Design review of a nanobody against a Hymenobacter STAS/SEC14 domain-containing protein

The surface covered by this nanobody was a helical patch on a STAS/SEC14 domain-containing protein from Hymenobacter, where nonpolar side chains lay among polar and charged ones. All structures and binding outcomes described here were computed, and none was measured.

Target sequence, possibly one domain of the full protein: MMVTSVAIPVGSFKNEAAHLSIHPAGFLHLTWLPGSASGAATRAVFEYILHALHALGYSKVLSDQRQMVPPSNEDTAWYVLDWLPRAAEQGYRYGALVSANHLFARLALHSISQQAMRQSTLVYQHFDREDVAIDWLLAQQ

Starting nanobody: QVQLQESGGGLVQAGGSLRLSCAASGSISDDDLVGWYRQAPGKQREFVAISYLGRTRYAGSVKGRFTISRDNAKNTVYLQMNSLEPEDTAVYYCNVDTFDGEYWGQGTQVTVSA

Numbering is sequential along each chain and follows no antibody scheme. At the start, the binder's CDR2 lay across target Asn73, Thr76, Ala77, Leu81 and Pro85 and reached Gln119. CDR1 touched target Gln115, CDR3 engaged Gln115 and Arg118, and framework aromatics rested against Arg118 and Gln119. Each variant was built on the current lead, initially the starting nanobody, and compared with it. All substitutions were in the binder.

Arg57Phe replaced a CDR2 arginine that lay against target Leu81 and Pro85 and hydrogen-bonded to Gln119. Our calculations indicated that it strongly disfavored complex formation. No reliable pose emerged, but a rigid ring unable to make that hydrogen bond may have been a poor replacement for the flexible arginine.

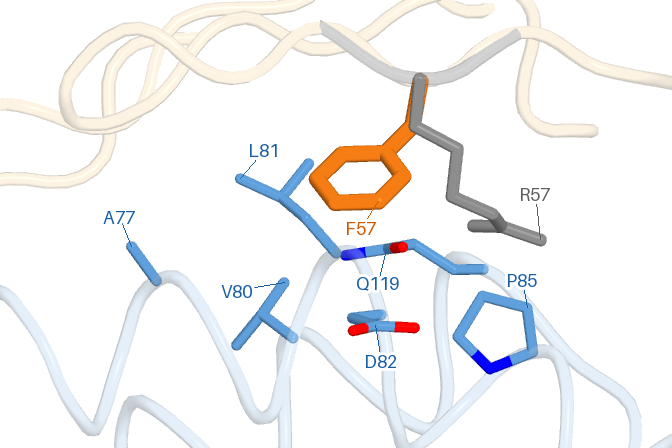
Arg57Phe laid onto the earlier design's pose near target Leu81, Pro85 and Gln119, with the old side chain gray, the new one orange and target residues blue. Throughout, dashed lines are the polar contacts of just the one model drawn; the discussion ignores those that don't recur across predictions.

Arg57Leu put a branched aliphatic side chain in place of the same arginine, beside target Leu81, Pro85 and Gln119. With it installed, the nanobody was predicted to be a far inferior binder. The complex could not be modelled with confidence, suggesting that nonpolar character here was not enough by itself.

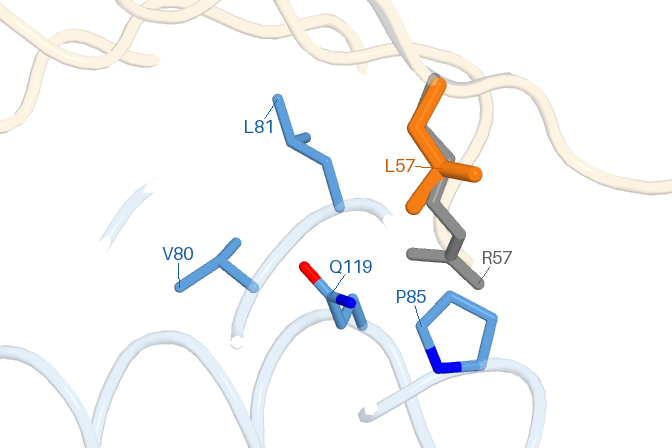
Arg57Leu beside target Val80, Leu81, Pro85 and Gln119.

Arg57His exchanged that arginine, the partner of target Gln119, for a shorter side chain still capable of hydrogen bonding. Predicted binding trailed that of the current lead by a wide margin. The binder's placement was uncertain, and histidine may simply have lacked the reach.

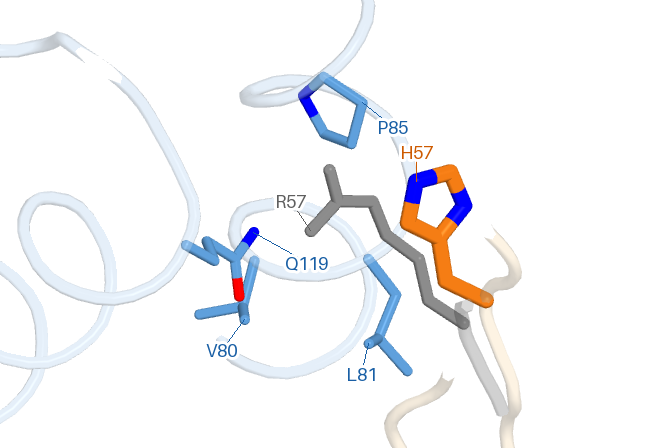
Arg57His with target Val80, Leu81, Pro85 and Gln119.

Tyr52Phe/Arg55Ile altered CDR2, where Tyr52 hydrogen-bonded to target Asn73 and covered Thr76 and Ala77, and Arg55 leaned on target Leu81. Modelled recognition of the target was much poorer. There was no dependable structure to inspect, and the loss of the hydroxyl, the charge or both could have been responsible.

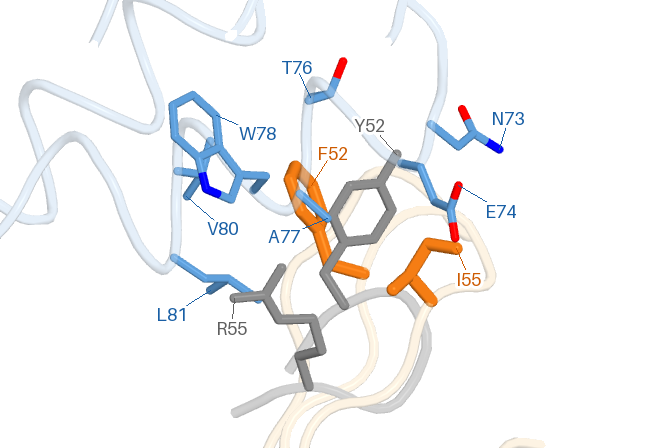
Tyr52Phe/Arg55Ile near target Asn73, Glu74, Thr76, Ala77 and Leu81.

Arg57Met/Asp97Gln removed the arginine bonded to target Gln119 along with a CDR3 aspartate that hydrogen-bonded to target Gln115 and formed a salt bridge with Arg118. Our calculations indicated that the pair heavily disfavored complex formation. No credible pose resulted. Glutamine cannot form a salt bridge, but any cost of that could not be separated from the change at position 57.

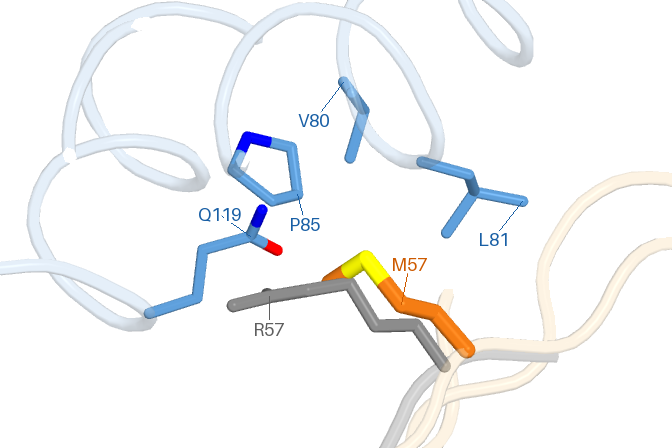
Arg57Met beside target Val80, Leu81, Pro85 and Gln119.

Asp31Ile changed a CDR1 residue that only grazed target Asn73. With it installed, the nanobody was expected to be a roughly equivalent binder. Isoleucine made fuller contact with Asn73, apparently to little effect, and the starting nanobody remained the current lead.

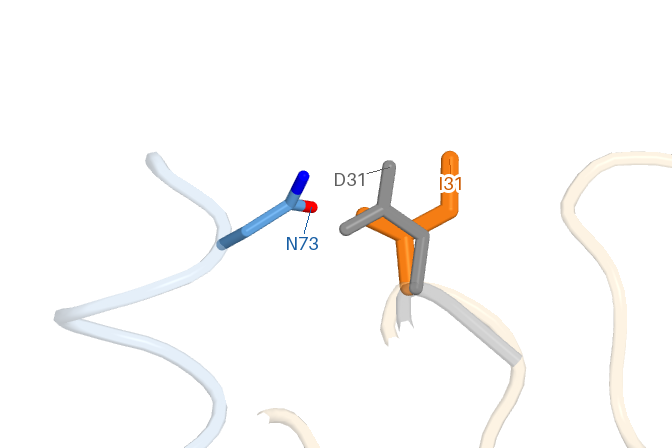
Asp31Ile next to target Asn73.

Leu53Thr/Glu102Ser replaced a CDR2 leucine touching target Asn73 and a CDR3 glutamate that both lay against target Arg118 and paired with its charge. Computed binding fell far behind that of the current lead. The pose was unresolved. Losing the salt bridge was a plausible cause, although the smaller, more polar threonine may also have contributed.

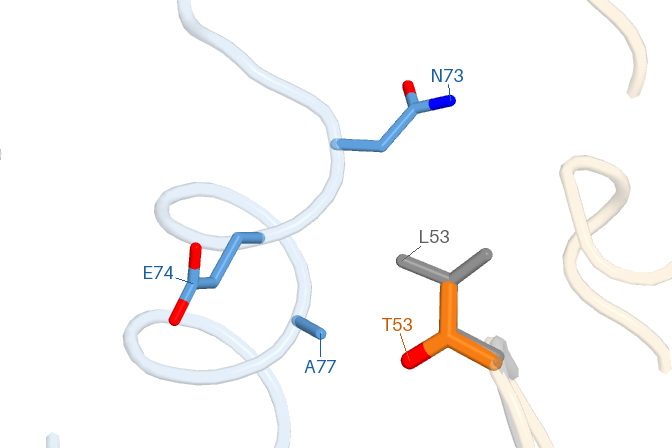
Leu53Thr near target Asn73, Glu74 and Ala77.

Leu33Phe/Arg57Leu enlarged the CDR1 leucine resting on target Gln115 and replaced the arginine that contacted target Leu81, Pro85 and Gln119. Predicted recognition of the target was better, and this variant became the current lead. Phe33 kept the Gln115 contact and also reached target Val80, while Leu57 touched only Pro85. Binder Tyr37 gained a hydrogen bond to Gln115 as binder Asp97 lost its own. Since Arg57Leu alone had fared so badly, the rescue pointed to Phe33, probably because its larger ring spanned Val80 and Gln115. Whether leucine was preferable to arginine alongside Phe33 was not tested.

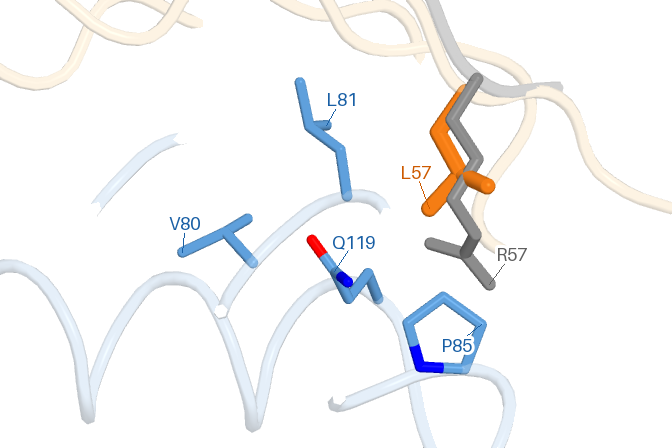
Arg57Leu with target Val80, Leu81, Pro85 and Gln119.

Arg55Gln/Leu57Ile changed two CDR2 residues. In the current lead, Arg55 formed a salt bridge with target Glu74 and lay along Ala77 and Leu81, while Leu57 met target Pro85. Our calculations indicated that the pair strongly disfavored complex formation. Gln55 retained only Leu81, and Ile57 touched Leu81 and Pro85. Binder Ile50 shifted from target Leu81 to Gln119, and binder Asn95 gained a hydrogen bond to target Arg118. The losses at position 55 may have outweighed these gains, though neither substitution was tested alone.

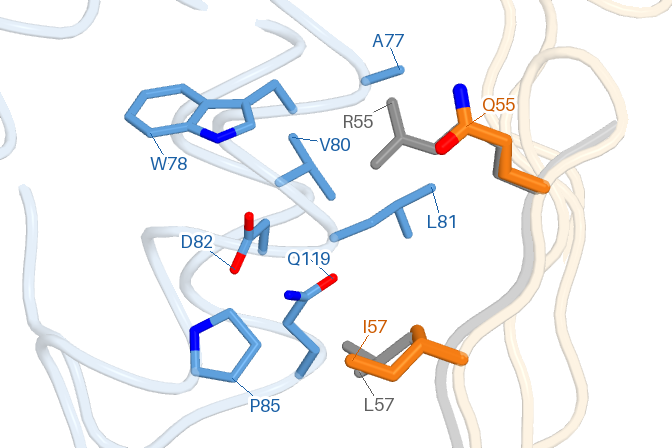
Arg55Gln/Leu57Ile near target Ala77, Leu81, Pro85 and Gln119.

Arg55Met put a long, uncharged side chain where arginine met target Glu74, Ala77 and Leu81. With it installed, the nanobody was predicted to be an inferior binder. Methionine preserved the Ala77 and Leu81 contacts but not the salt bridge, which suggested that the charge itself was useful.

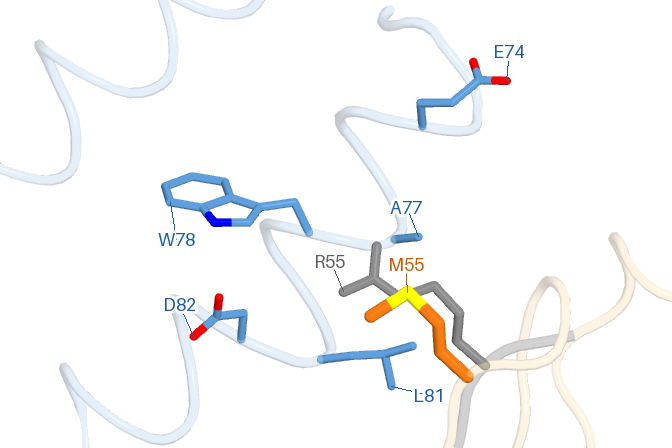
Arg55Met beside target Glu74, Ala77 and Leu81.

Asp31Ile was tried again, now alongside Phe33 and Leu57, with the aspartate still only brushing target Asn73. Predicted binding surpassed that of the current lead, and the substitution was carried forward. Ile31 made equally marginal contact with Asn73, so its own contacts did not explain the gain. Binder Leu53 newly reached target Ala77, hinting at a small adjustment of the neighboring loop that depended on this background.

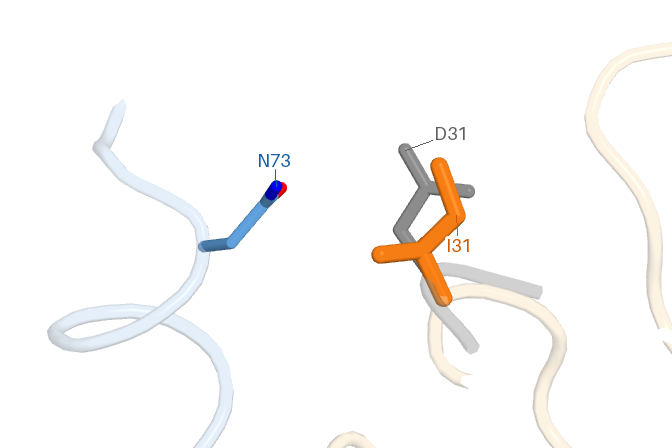
Asp31Ile beside target Asn73.

Phe33Ile replaced the CDR1 ring that spanned target Val80 and Gln115. Modelled recognition of the target was far poorer. No trustworthy pose was found. Like leucine in the Arg57Leu variant, isoleucine was probably too small to bridge the two target residues.

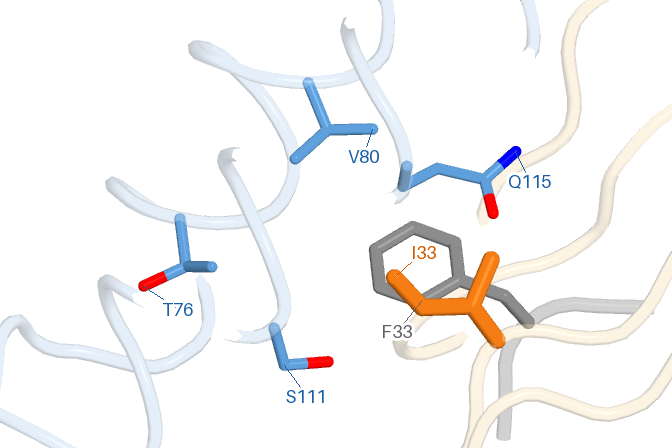
Phe33Ile among target Thr76, Val80, Ser111 and Gln115.

Tyr52Asp replaced the CDR2 ring covering target Thr76 and Ala77. Our calculations indicated that it greatly disfavored complex formation. The binder could not be placed reliably. A short, charged side chain would presumably cover this patch poorly and be costly to bury against it.

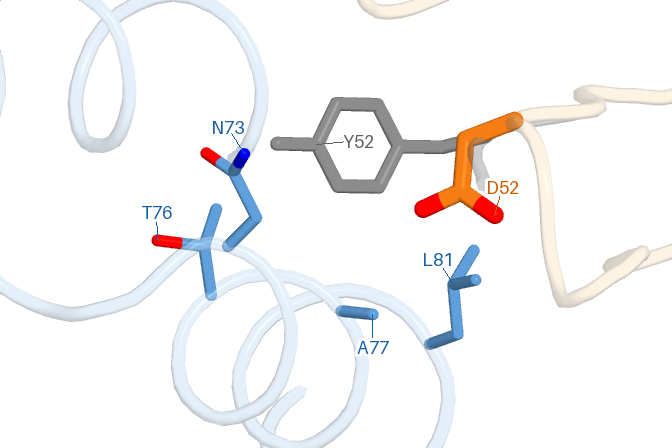
Tyr52Asp laid onto the earlier design's pose near target Asn73, Thr76, Ala77 and Leu81.

Arg55Ile, this time alone, removed the arginine that paired with target Glu74 and lay along Ala77 and Leu81. With it installed, the nanobody was expected to be a much inferior binder. Isoleucine kept only Leu81. Methionine had also kept Ala77 and suffered less, so both length and charge seemed to matter here.

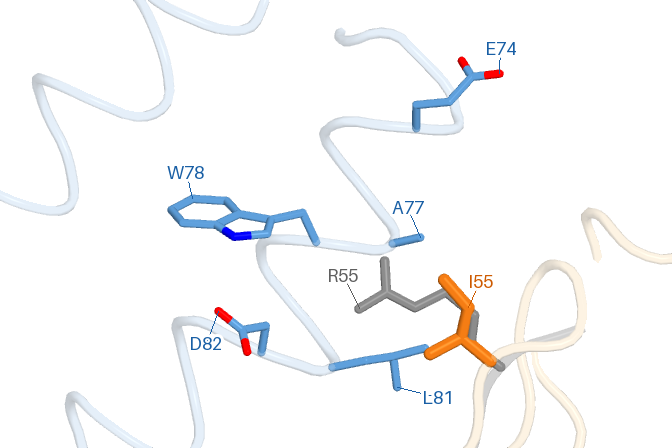
Arg55Ile beside target Glu74, Ala77 and Leu81.

Glu102Asp shortened the CDR3 acid that rested on target Arg118 and formed a salt bridge with it. Computed binding surpassed that of the current lead, and the substitution was kept. Asp102 held the salt bridge without the packing, and binder Asn95 gained a hydrogen bond to Arg118. The shorter acid may have let the polar groups fit more closely around the arginine.

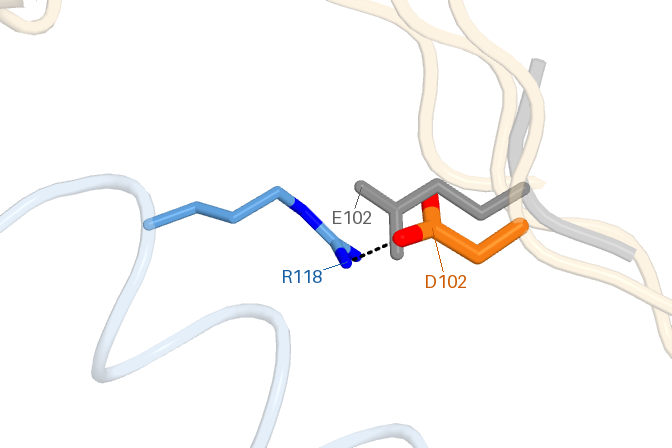
Glu102Asp next to target Arg118.

The best design overall carried Asp31Ile/Leu33Phe/Arg57Leu/Glu102Asp. It was predicted to bind far better than the starting nanobody, and its interface was modelled with confidence.

Final nanobody: QVQLQESGGGLVQAGGSLRLSCAASGSISDIDFVGWYRQAPGKQREFVAISYLGRTLYAGSVKGRFTISRDNAKNTVYLQMNSLEPEDTAVYYCNVDTFDGDYWGQGTQVTVSA

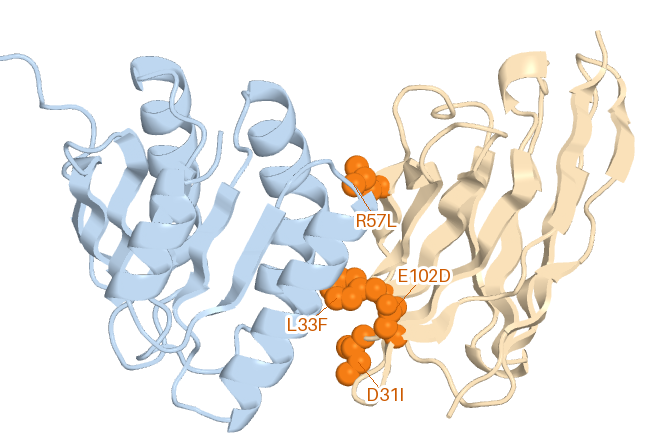
The whole final complex, with the target pale blue, the binder pale orange and the side chains that differ from the start as orange spheres.

The predictions favored a binder that surrounded target Arg118 with acidic and polar groups. In the final model, binder Asp97 and Asp102 supplied salt bridges, Asn95 a hydrogen bond, and Tyr37 and Trp104 aromatic packing. Aspartate was preferred to glutamate at position 102. The favored designs also had aromatic rings at binder position 33, across target Val80 and Gln115, and at position 52, over target Thr76 and Ala77. Binder Phe47 on target Gln119, Ile50 on target Leu81 and Gln115, and Phe99 on target Phe104 and Leu107 added nonpolar contacts but were never varied.

At binder position 55 the predictions favored a long, positive arginine, although the final model showed only its contact with target Leu81, leaving the role of the Glu74 salt bridge uncertain. Two choices depended on context: Leu57 was tolerated only with Phe33, and Ile31 helped only once both were present. The changes to avoid, by these predictions, were shrinking Phe33, putting an acid at position 52, neutralizing Arg55, and replacing Arg57 without Phe33 in place. Removing either acid facing target Arg118 also looked risky, though each was removed only together with another substitution.